# Fitting a nanobody to a bacterial methyltransferase

A methionine on a helix near the target's C-terminus offered a flexible, oily side chain to this nanobody. The target was a bacterial class I SAM-dependent methyltransferase. All structures and binding outcomes here were computed, not measured.

Target sequence: MEAGIPSAWVTRWAHLVTPGAPVLDVAAGGGRHARWFAARGHAVLAVDRDADALESMSACEGIETLAADIEGAPWPVSADRRFAAVVVTHYLHRPLFAHLIDSVAPGGILIYETFAVGNGTIGKPSNPAFLLEPGELLEAVRGRLRVIAYEDGFVQTPRAAYVQRICAVHEVEAAMDRLTIGNTPPGPPRYDLAG

Starting nanobody: QVQLQESGGGLVQAGGSLRLSCAKSGRDSIILASGWFRQAPGKEREFVAAILSNGSSTNYADSVKGRFTILRDKGMNTAYLQMNSLEPEDTAVYYCAADALVPGSREPTIFWGQGTQVTVSS

Structure prediction before any mutation:
């Protein structure tokens, strides 16, 4: 499934990512998202505990790999590094939510998609620890990121699954203010939903 | 470190059009917003247009609304200023500006280009 085809959720929201800006791919595996973003000119940091999976990307231009146990060791990415997109698919470790959100630069987005409650009735993962509760991604970003899109339900393709997924932005009003000297305030932001 | 280089200036007749480009370097830097300013001889530099790098907002000076459009370049991390219905009063040096967060900094900084001359003859 994950053998190089990016998630449709990720590609749907990629137009909201600043061109050429850095991307963080968390639990990157073989790099289906890292490769997709790098091919489009982004600098990507791909993080996974599986060093063999990361090695498959070692020759890819634009991809930096970081082998790390992000569950059993301290968060390995420097607090100074911010990303225009933080991408997480098929991965859930709740203690990381704050780190993931903190990594989203002003104007950047979080794209998160993983399995939800109900999935144990049709396959794996079935362990409740790996299944999002109803509304969980909404609560995780509350007060920190503005939700652009959120879905929690059942999908038939590419495989039948219960999933929850979100696209949320770190709004950046101050940047416009710094460039706009004594001028009329801009209208409200337009986050294009059609892609 | 962010470097900005304008291009596309020149001489044009009143009523004509020009497109200014701004090339940015600094692949690891995050550009938060891009803008254009202009300065005519004997006058202060004035705001022309700005766009957030994620494309969600634009702003224009009243004097150029409806005639100028700021656009982001999807592939080259640049911003264009499309100038239509040019008037002699638009004659100025046009400067590209970017508000950017460079690696290792906690705060963004505004970077400026060198400027490109636009001259509109009647």

Residues are numbered sequentially along each chain, not by an antibody scheme. The methionine was target Met176, initially met by the binder's CDR2. Each variant was built on the current lead, the best design up to that point, and compared with it.

## 1. Ile30 to Asn and Ser53 to Tyr

Binder Ile30 in CDR1 rested against target Pro22, Arg82 and Phe83, and Ser53 in CDR2 met target Thr18. The variant was predicted to lower affinity greatly and was dropped. It could not be placed reliably on the target. Lost hydrophobic contact or crowding by the tyrosine could each have been responsible.

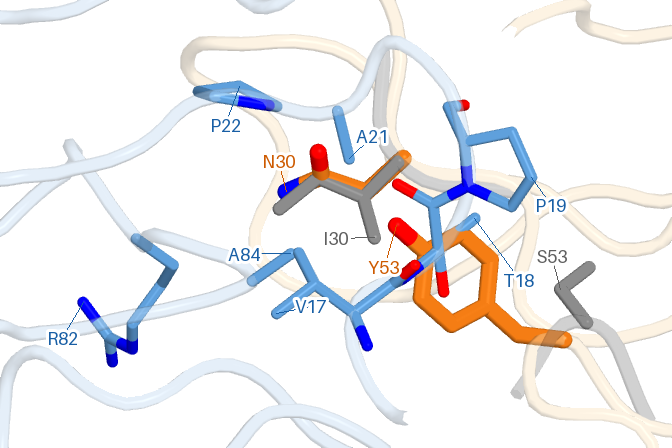
Ile30 to Asn and Ser53 to Tyr, overlaid on the earlier pose near target Thr18, Pro22 and Arg82, with old side chains gray, new ones orange and target residues blue. Dashes in these pictures mark polar contacts in a single prediction; the text follows the consensus of the predictions, so the two can differ.

## 2. Asn59 to Arg

Binder Asn59 in CDR2 lay against target Met176, Thr180 and Pro186 and hydrogen-bonded to the Thr184 backbone. Predicted binding after this mutation was much weaker, so the starting design remained. No dependable pose emerged. A long, charged side chain probably fitted poorly where a compact amide had reached the backbone.

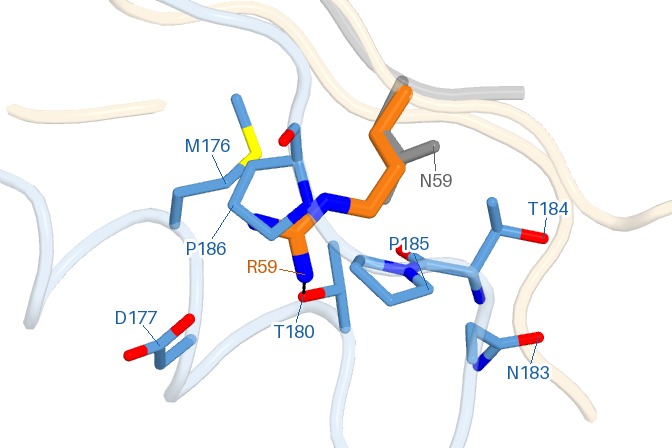
Asn59 to Arg beside target Met176, Thr180, Thr184 and Pro186.

## 3. Ser53 to Met

Binder Ser53 contacted only target Thr18. Applied alone, this mutation was predicted to be highly beneficial, and the variant became the current lead. Methionine reached both Thr18 and Pro19, while binder Asn77 gained a hydrogen bond to the target's Gly20 backbone. A flexible, nonpolar chain probably covered this loop better than a small hydroxyl could.

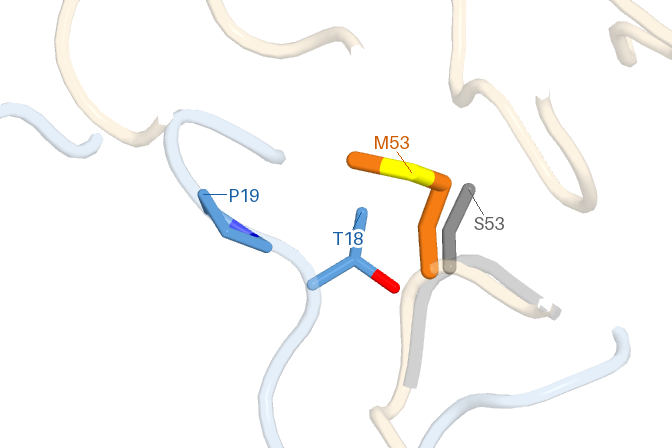
Ser53 to Met beside target Thr18 and Pro19.

## 4. Met53 to Ser and Thr109 to Ser

Binder Met53 spanned target Thr18 and Pro19, whereas Thr109 in CDR3 had no persistent partner. The computed change was a large decrease in binding, and the lead stood. The Pro19 contact and binder Asn77's hydrogen bond disappeared, while Ser109 made no lasting contact. Given variant 3, losing methionine was the likely cause.

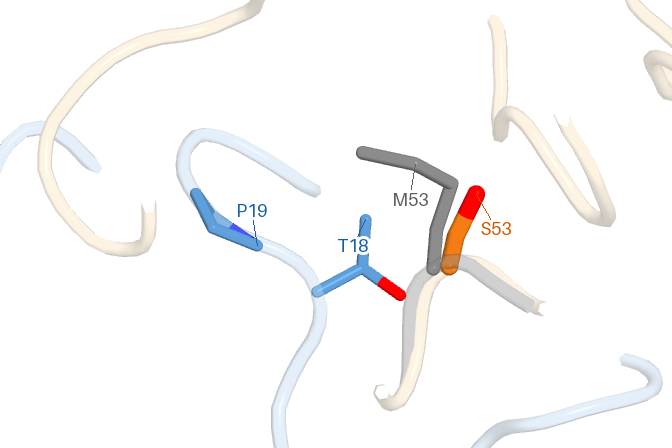
Met53 to Ser beside target Thr18 and Pro19.

## 5. Ser34 to Thr and Pro103 to Val

Binder Ser34 in CDR1 grazed target Leu179, and Pro103 in CDR3 had no regular contact. The pair was predicted to enhance affinity, and both mutations were carried forward. Neither new residue added a contact, and binder Asn77 lost its hydrogen bond, so the contacts did not explain the gain.

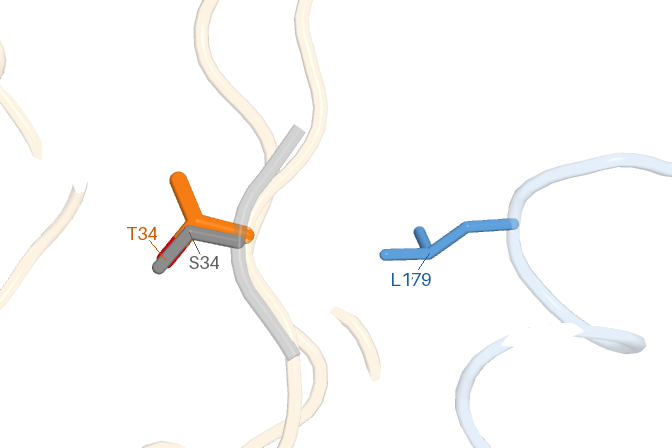
Ser34 to Thr beside target Leu179.

## 6. Ile30 to Val and Ile31 to Thr

In CDR1, binder Ile30 sat against target Pro22 and Phe83, and Ile31 brushed target Thr18. Modelled binding was weaker, and the variant was set aside. Val30 only skimmed Pro22 and Arg82, and Thr31 made no steady contact. Both side chains had shrunk, probably leaving less nonpolar surface buried.

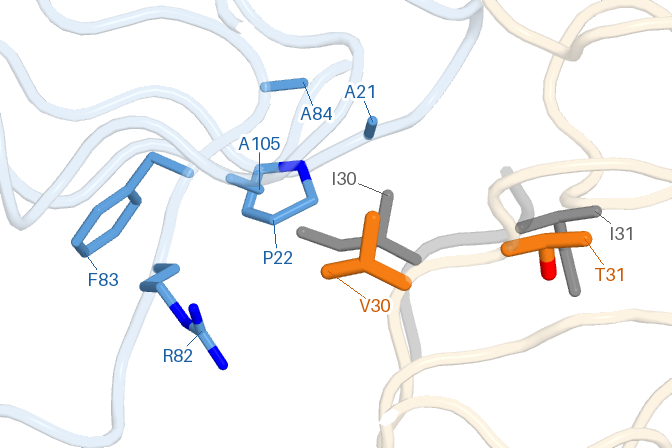
Ile30 to Val and Ile31 to Thr near target Pro22, Arg82 and Phe83.

## 7. Gly104 to Ala

Binder Gly104 in CDR3 lightly touched target Asp80. The added methyl group was predicted to be detrimental, so glycine stayed. Alanine touched Asp80 just as lightly, but binder Asn54 and Lys74 lost contact with target Gly107 and Pro19, respectively. The loop may have needed a backbone shape that glycine adopts more easily.

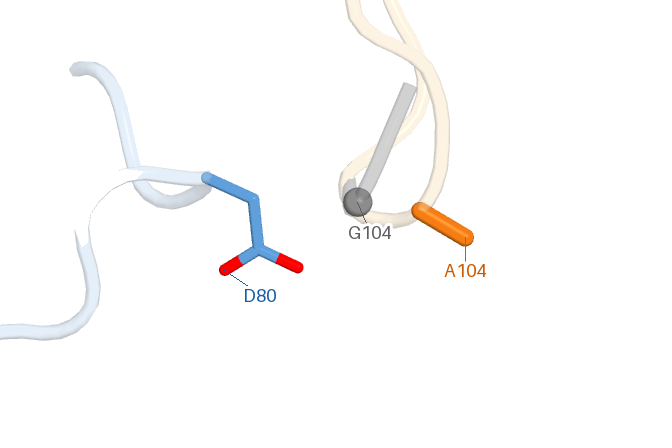
Gly104 to Ala beside target Asp80.

## 8. Leu52 to Ile and Gly55 to Asp

In CDR2, binder Leu52 covered target Val172, Ala175 and Met176, while Gly55 grazed target Arg190. Expected binding fell sharply, leaving the lead unchanged. Ile52 missed Val172. Asp55 hydrogen-bonded to the Arg190 backbone, but binder Ser56 lost its own backbone bond to that residue. Either the altered branching or the loss of glycine may have distorted the loop.

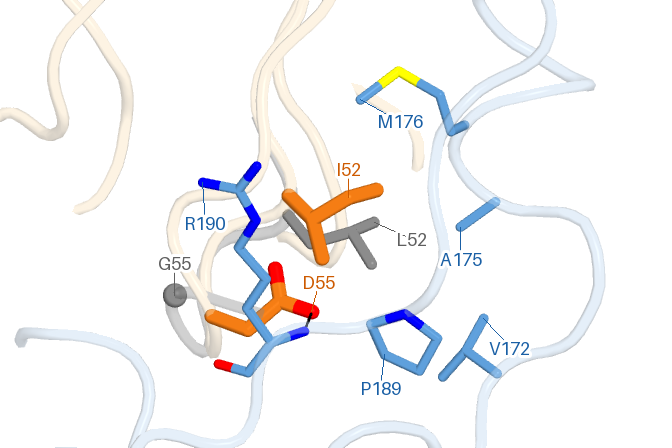
Leu52 to Ile and Gly55 to Asp near target Val172, Met176 and Arg190.

## 9. Ser57 to Tyr and Asn59 to Trp

Binder Ser57 in CDR2 skimmed target Met176, Pro186 and Gly187, and Asn59 held its bond to the target's Thr184 backbone. This variant was predicted to lower affinity and was not kept. Both rings spread along the target's proline-rich loop, and Tyr57 hydrogen-bonded to the Gly187 backbone. However, the Thr184 bond vanished, and binder Phe47 and Ala50 left target Leu179. The added bulk may have pushed the binder away from the helix.

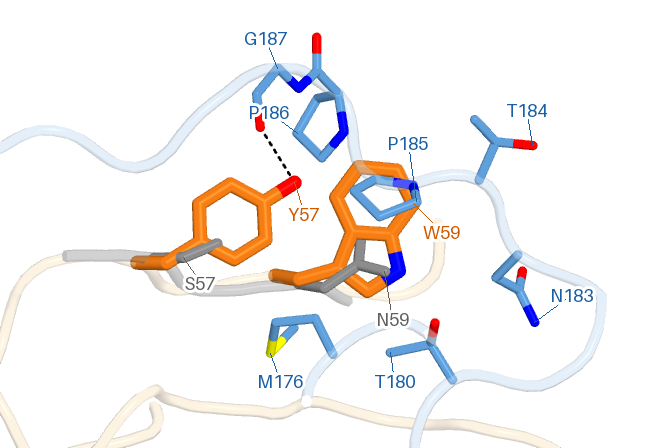
Ser57 to Tyr and Asn59 to Trp near target Met176, Thr184, Pro186 and Gly187.

## 10. Val102 to Leu

Binder Val102 in CDR3 had no consistent target contact. Predicted binding after the mutation was about the same, and valine was retained. Leucine found no partner either, which probably explained why its extra carbon mattered little.

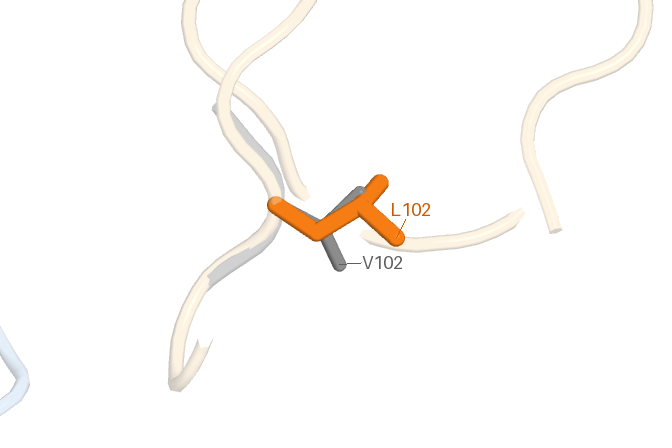
Val102 to Leu, with no target residue close enough to be drawn.

## 11. Met53 to Ser and Ser57 to Leu

Binder Met53 lay on target Thr18, and Ser57 brushed target Met176, Pro186 and Gly187. Together, the mutations were predicted to harm binding, and neither was adopted. Leu57 settled against Met176 and nearby prolines, but Ser53 scarcely reached Thr18. Losing methionine probably cost binding again, which obscured leucine's own effect.

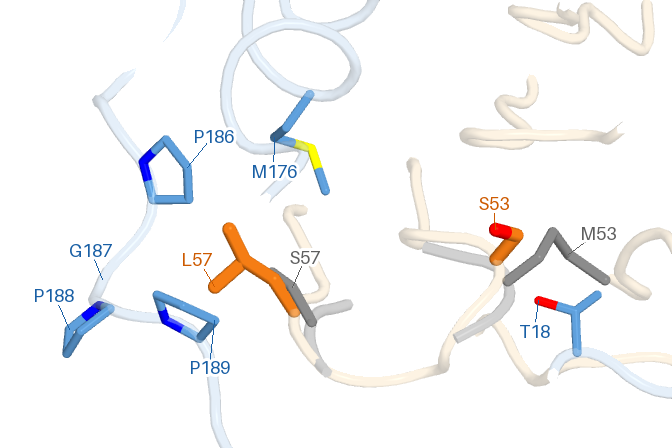
Met53 to Ser and Ser57 to Leu near target Thr18, Met176 and Pro186.

## 12. Leu32 to Gln and Asp99 to Val

Binder Leu32 in CDR1 contacted target Pro106 and Val172. Asp99 in CDR3 touched target Ala175 and formed a salt bridge with Arg178. The computed change was a decrease in binding, so the lead held. Gln32 kept only Val172, while Val99 met Ala175 and Leu179 but could form no salt bridge. Either a polar group on a nonpolar patch or the missing charge pair could have caused the decline.

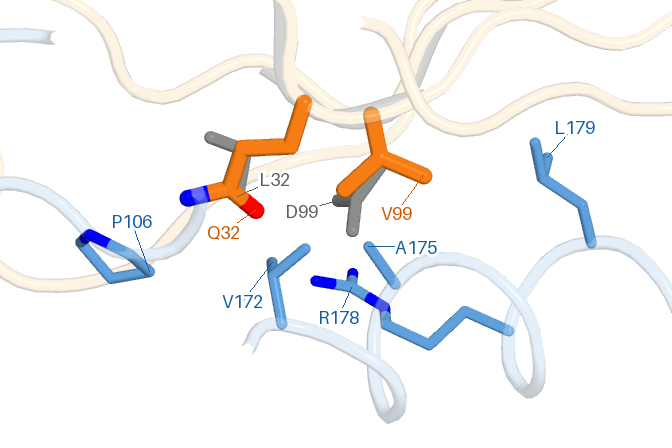
Leu32 to Gln and Asp99 to Val near target Pro106, Val172 and Arg178.

## 13. Leu52 to Gly and Ser57 to Val

Binder Leu52 lay across target Val172, Ala175 and Met176, and Ser57 sat loosely by the target's Pro186 loop. The variant was predicted to reduce affinity severely and was discarded. Its position on the target was uncertain. Removing leucine plausibly left a hydrophobic gap, although valine may also have contributed.

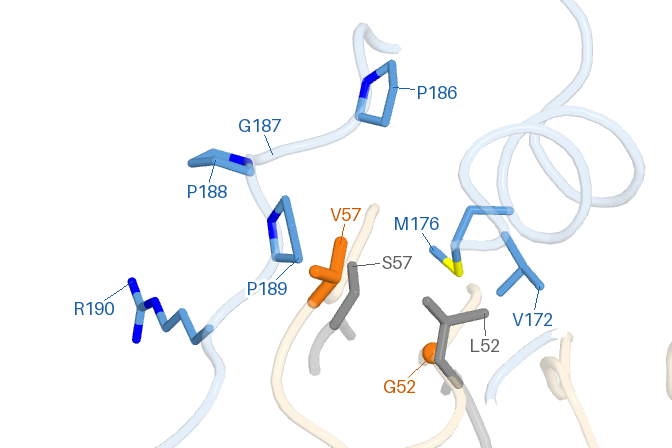
Leu52 to Gly and Ser57 to Val near target Val172, Met176 and Pro186.

## 14. Ala50 to Leu and Ser57 to Arg

Binder Ala50 in CDR2 touched target Met176 and Leu179, while Ser57 made only glancing contacts with target Met176, Pro186 and Gly187. Modelled binding was stronger, and this variant became the current lead. Leu50 rested on Met176, now joined by binder framework residue Phe37. Arg57 lay against Pro186 and formed a salt bridge with target Asp177. Fuller burial of the methionine and the new charge pair were both plausible reasons, but neither mutation was tested alone.

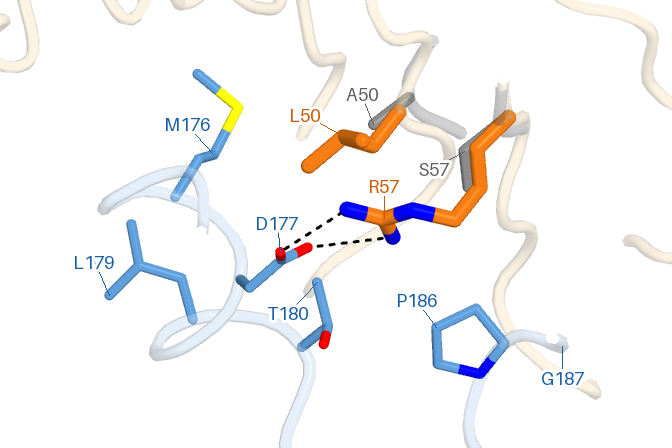
Ala50 to Leu and Ser57 to Arg near target Met176, Asp177 and Pro186.

## 15. Gly35 to Met

Binder Gly35 in CDR1 made faint contact with target Met176. The mutation was predicted to be strongly detrimental and was rejected. Met35 reached target Leu179, but binder Phe37 lost Met176, and binder Leu32 shifted from target Val172 and Ala174 to Pro106. The new side chain probably took up room that the helix needed.

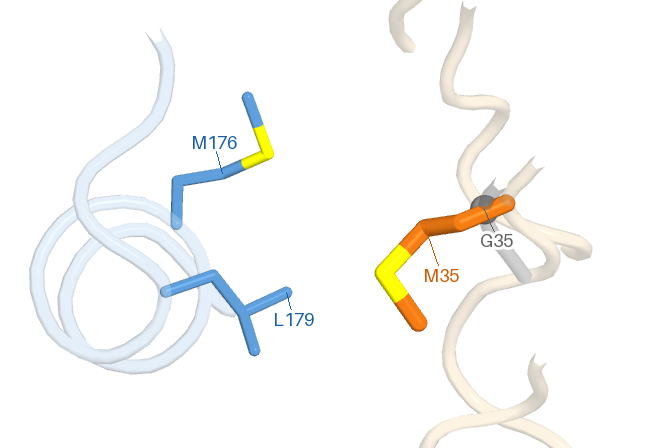
Gly35 to Met beside target Met176 and Leu179.

## The resulting design

Variant 14 was the best overall, with a confidently modelled interface and far stronger predicted binding than the start. It carried Ser34 to Thr, Ala50 to Leu, Ser53 to Met, Ser57 to Arg and Pro103 to Val.

Final nanobody: QVQLQESGGGLVQAGGSLRLSCAKSGRDSIILATGWFRQAPGKEREFVALILMNGSRTNYADSVKGRFTILRDKGMNTAYLQMNSLEPEDTAVYYCAADALVVGSREPTIFWGQGTQVTVSS

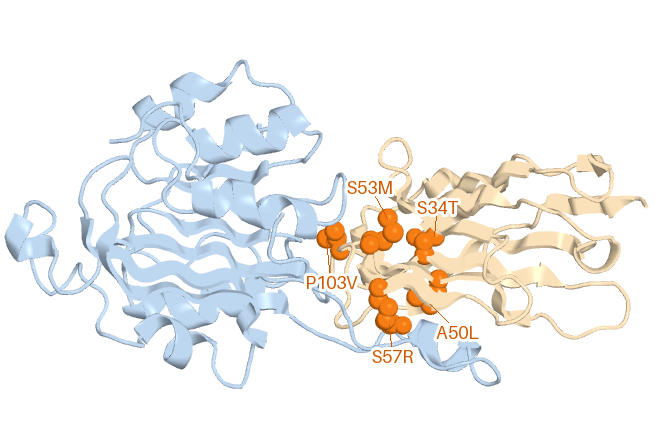
The whole final complex, with the target pale blue, the binder pale orange and side chains that differ from the start as orange spheres.

## What the target wanted

The predictions favored nonpolar cover for the target surface from Val172 to Thr180, centred on Met176 and supplied by binder Leu32, Phe37, Phe47, Leu50, Ile110 and Trp112. They also favored Ile30 against target Pro22 and Phe83, and Met53 on target Thr18, the only gain traced to a single mutation.

Around that core, the preferred design used polar groups. Binder Arg57, introduced together with Leu50, paired with target Asp177. Binder Asn54, Ser56 and Asp99 hydrogen-bonded to the target backbone at Gly107, Arg190 and Ala175, respectively, and CDR3 backbone atoms bonded to target Asp80 and Arg82.

The predictions argued against enlarging binder Gly35 or Gly104, placing a large side chain at 59, or returning 53 to serine. Replacing Ile30, Leu32, Leu52, Gly55 or Asp99 was also disfavored, though only in paired mutations. Added contacts were a poor guide when they came at the expense of existing ones.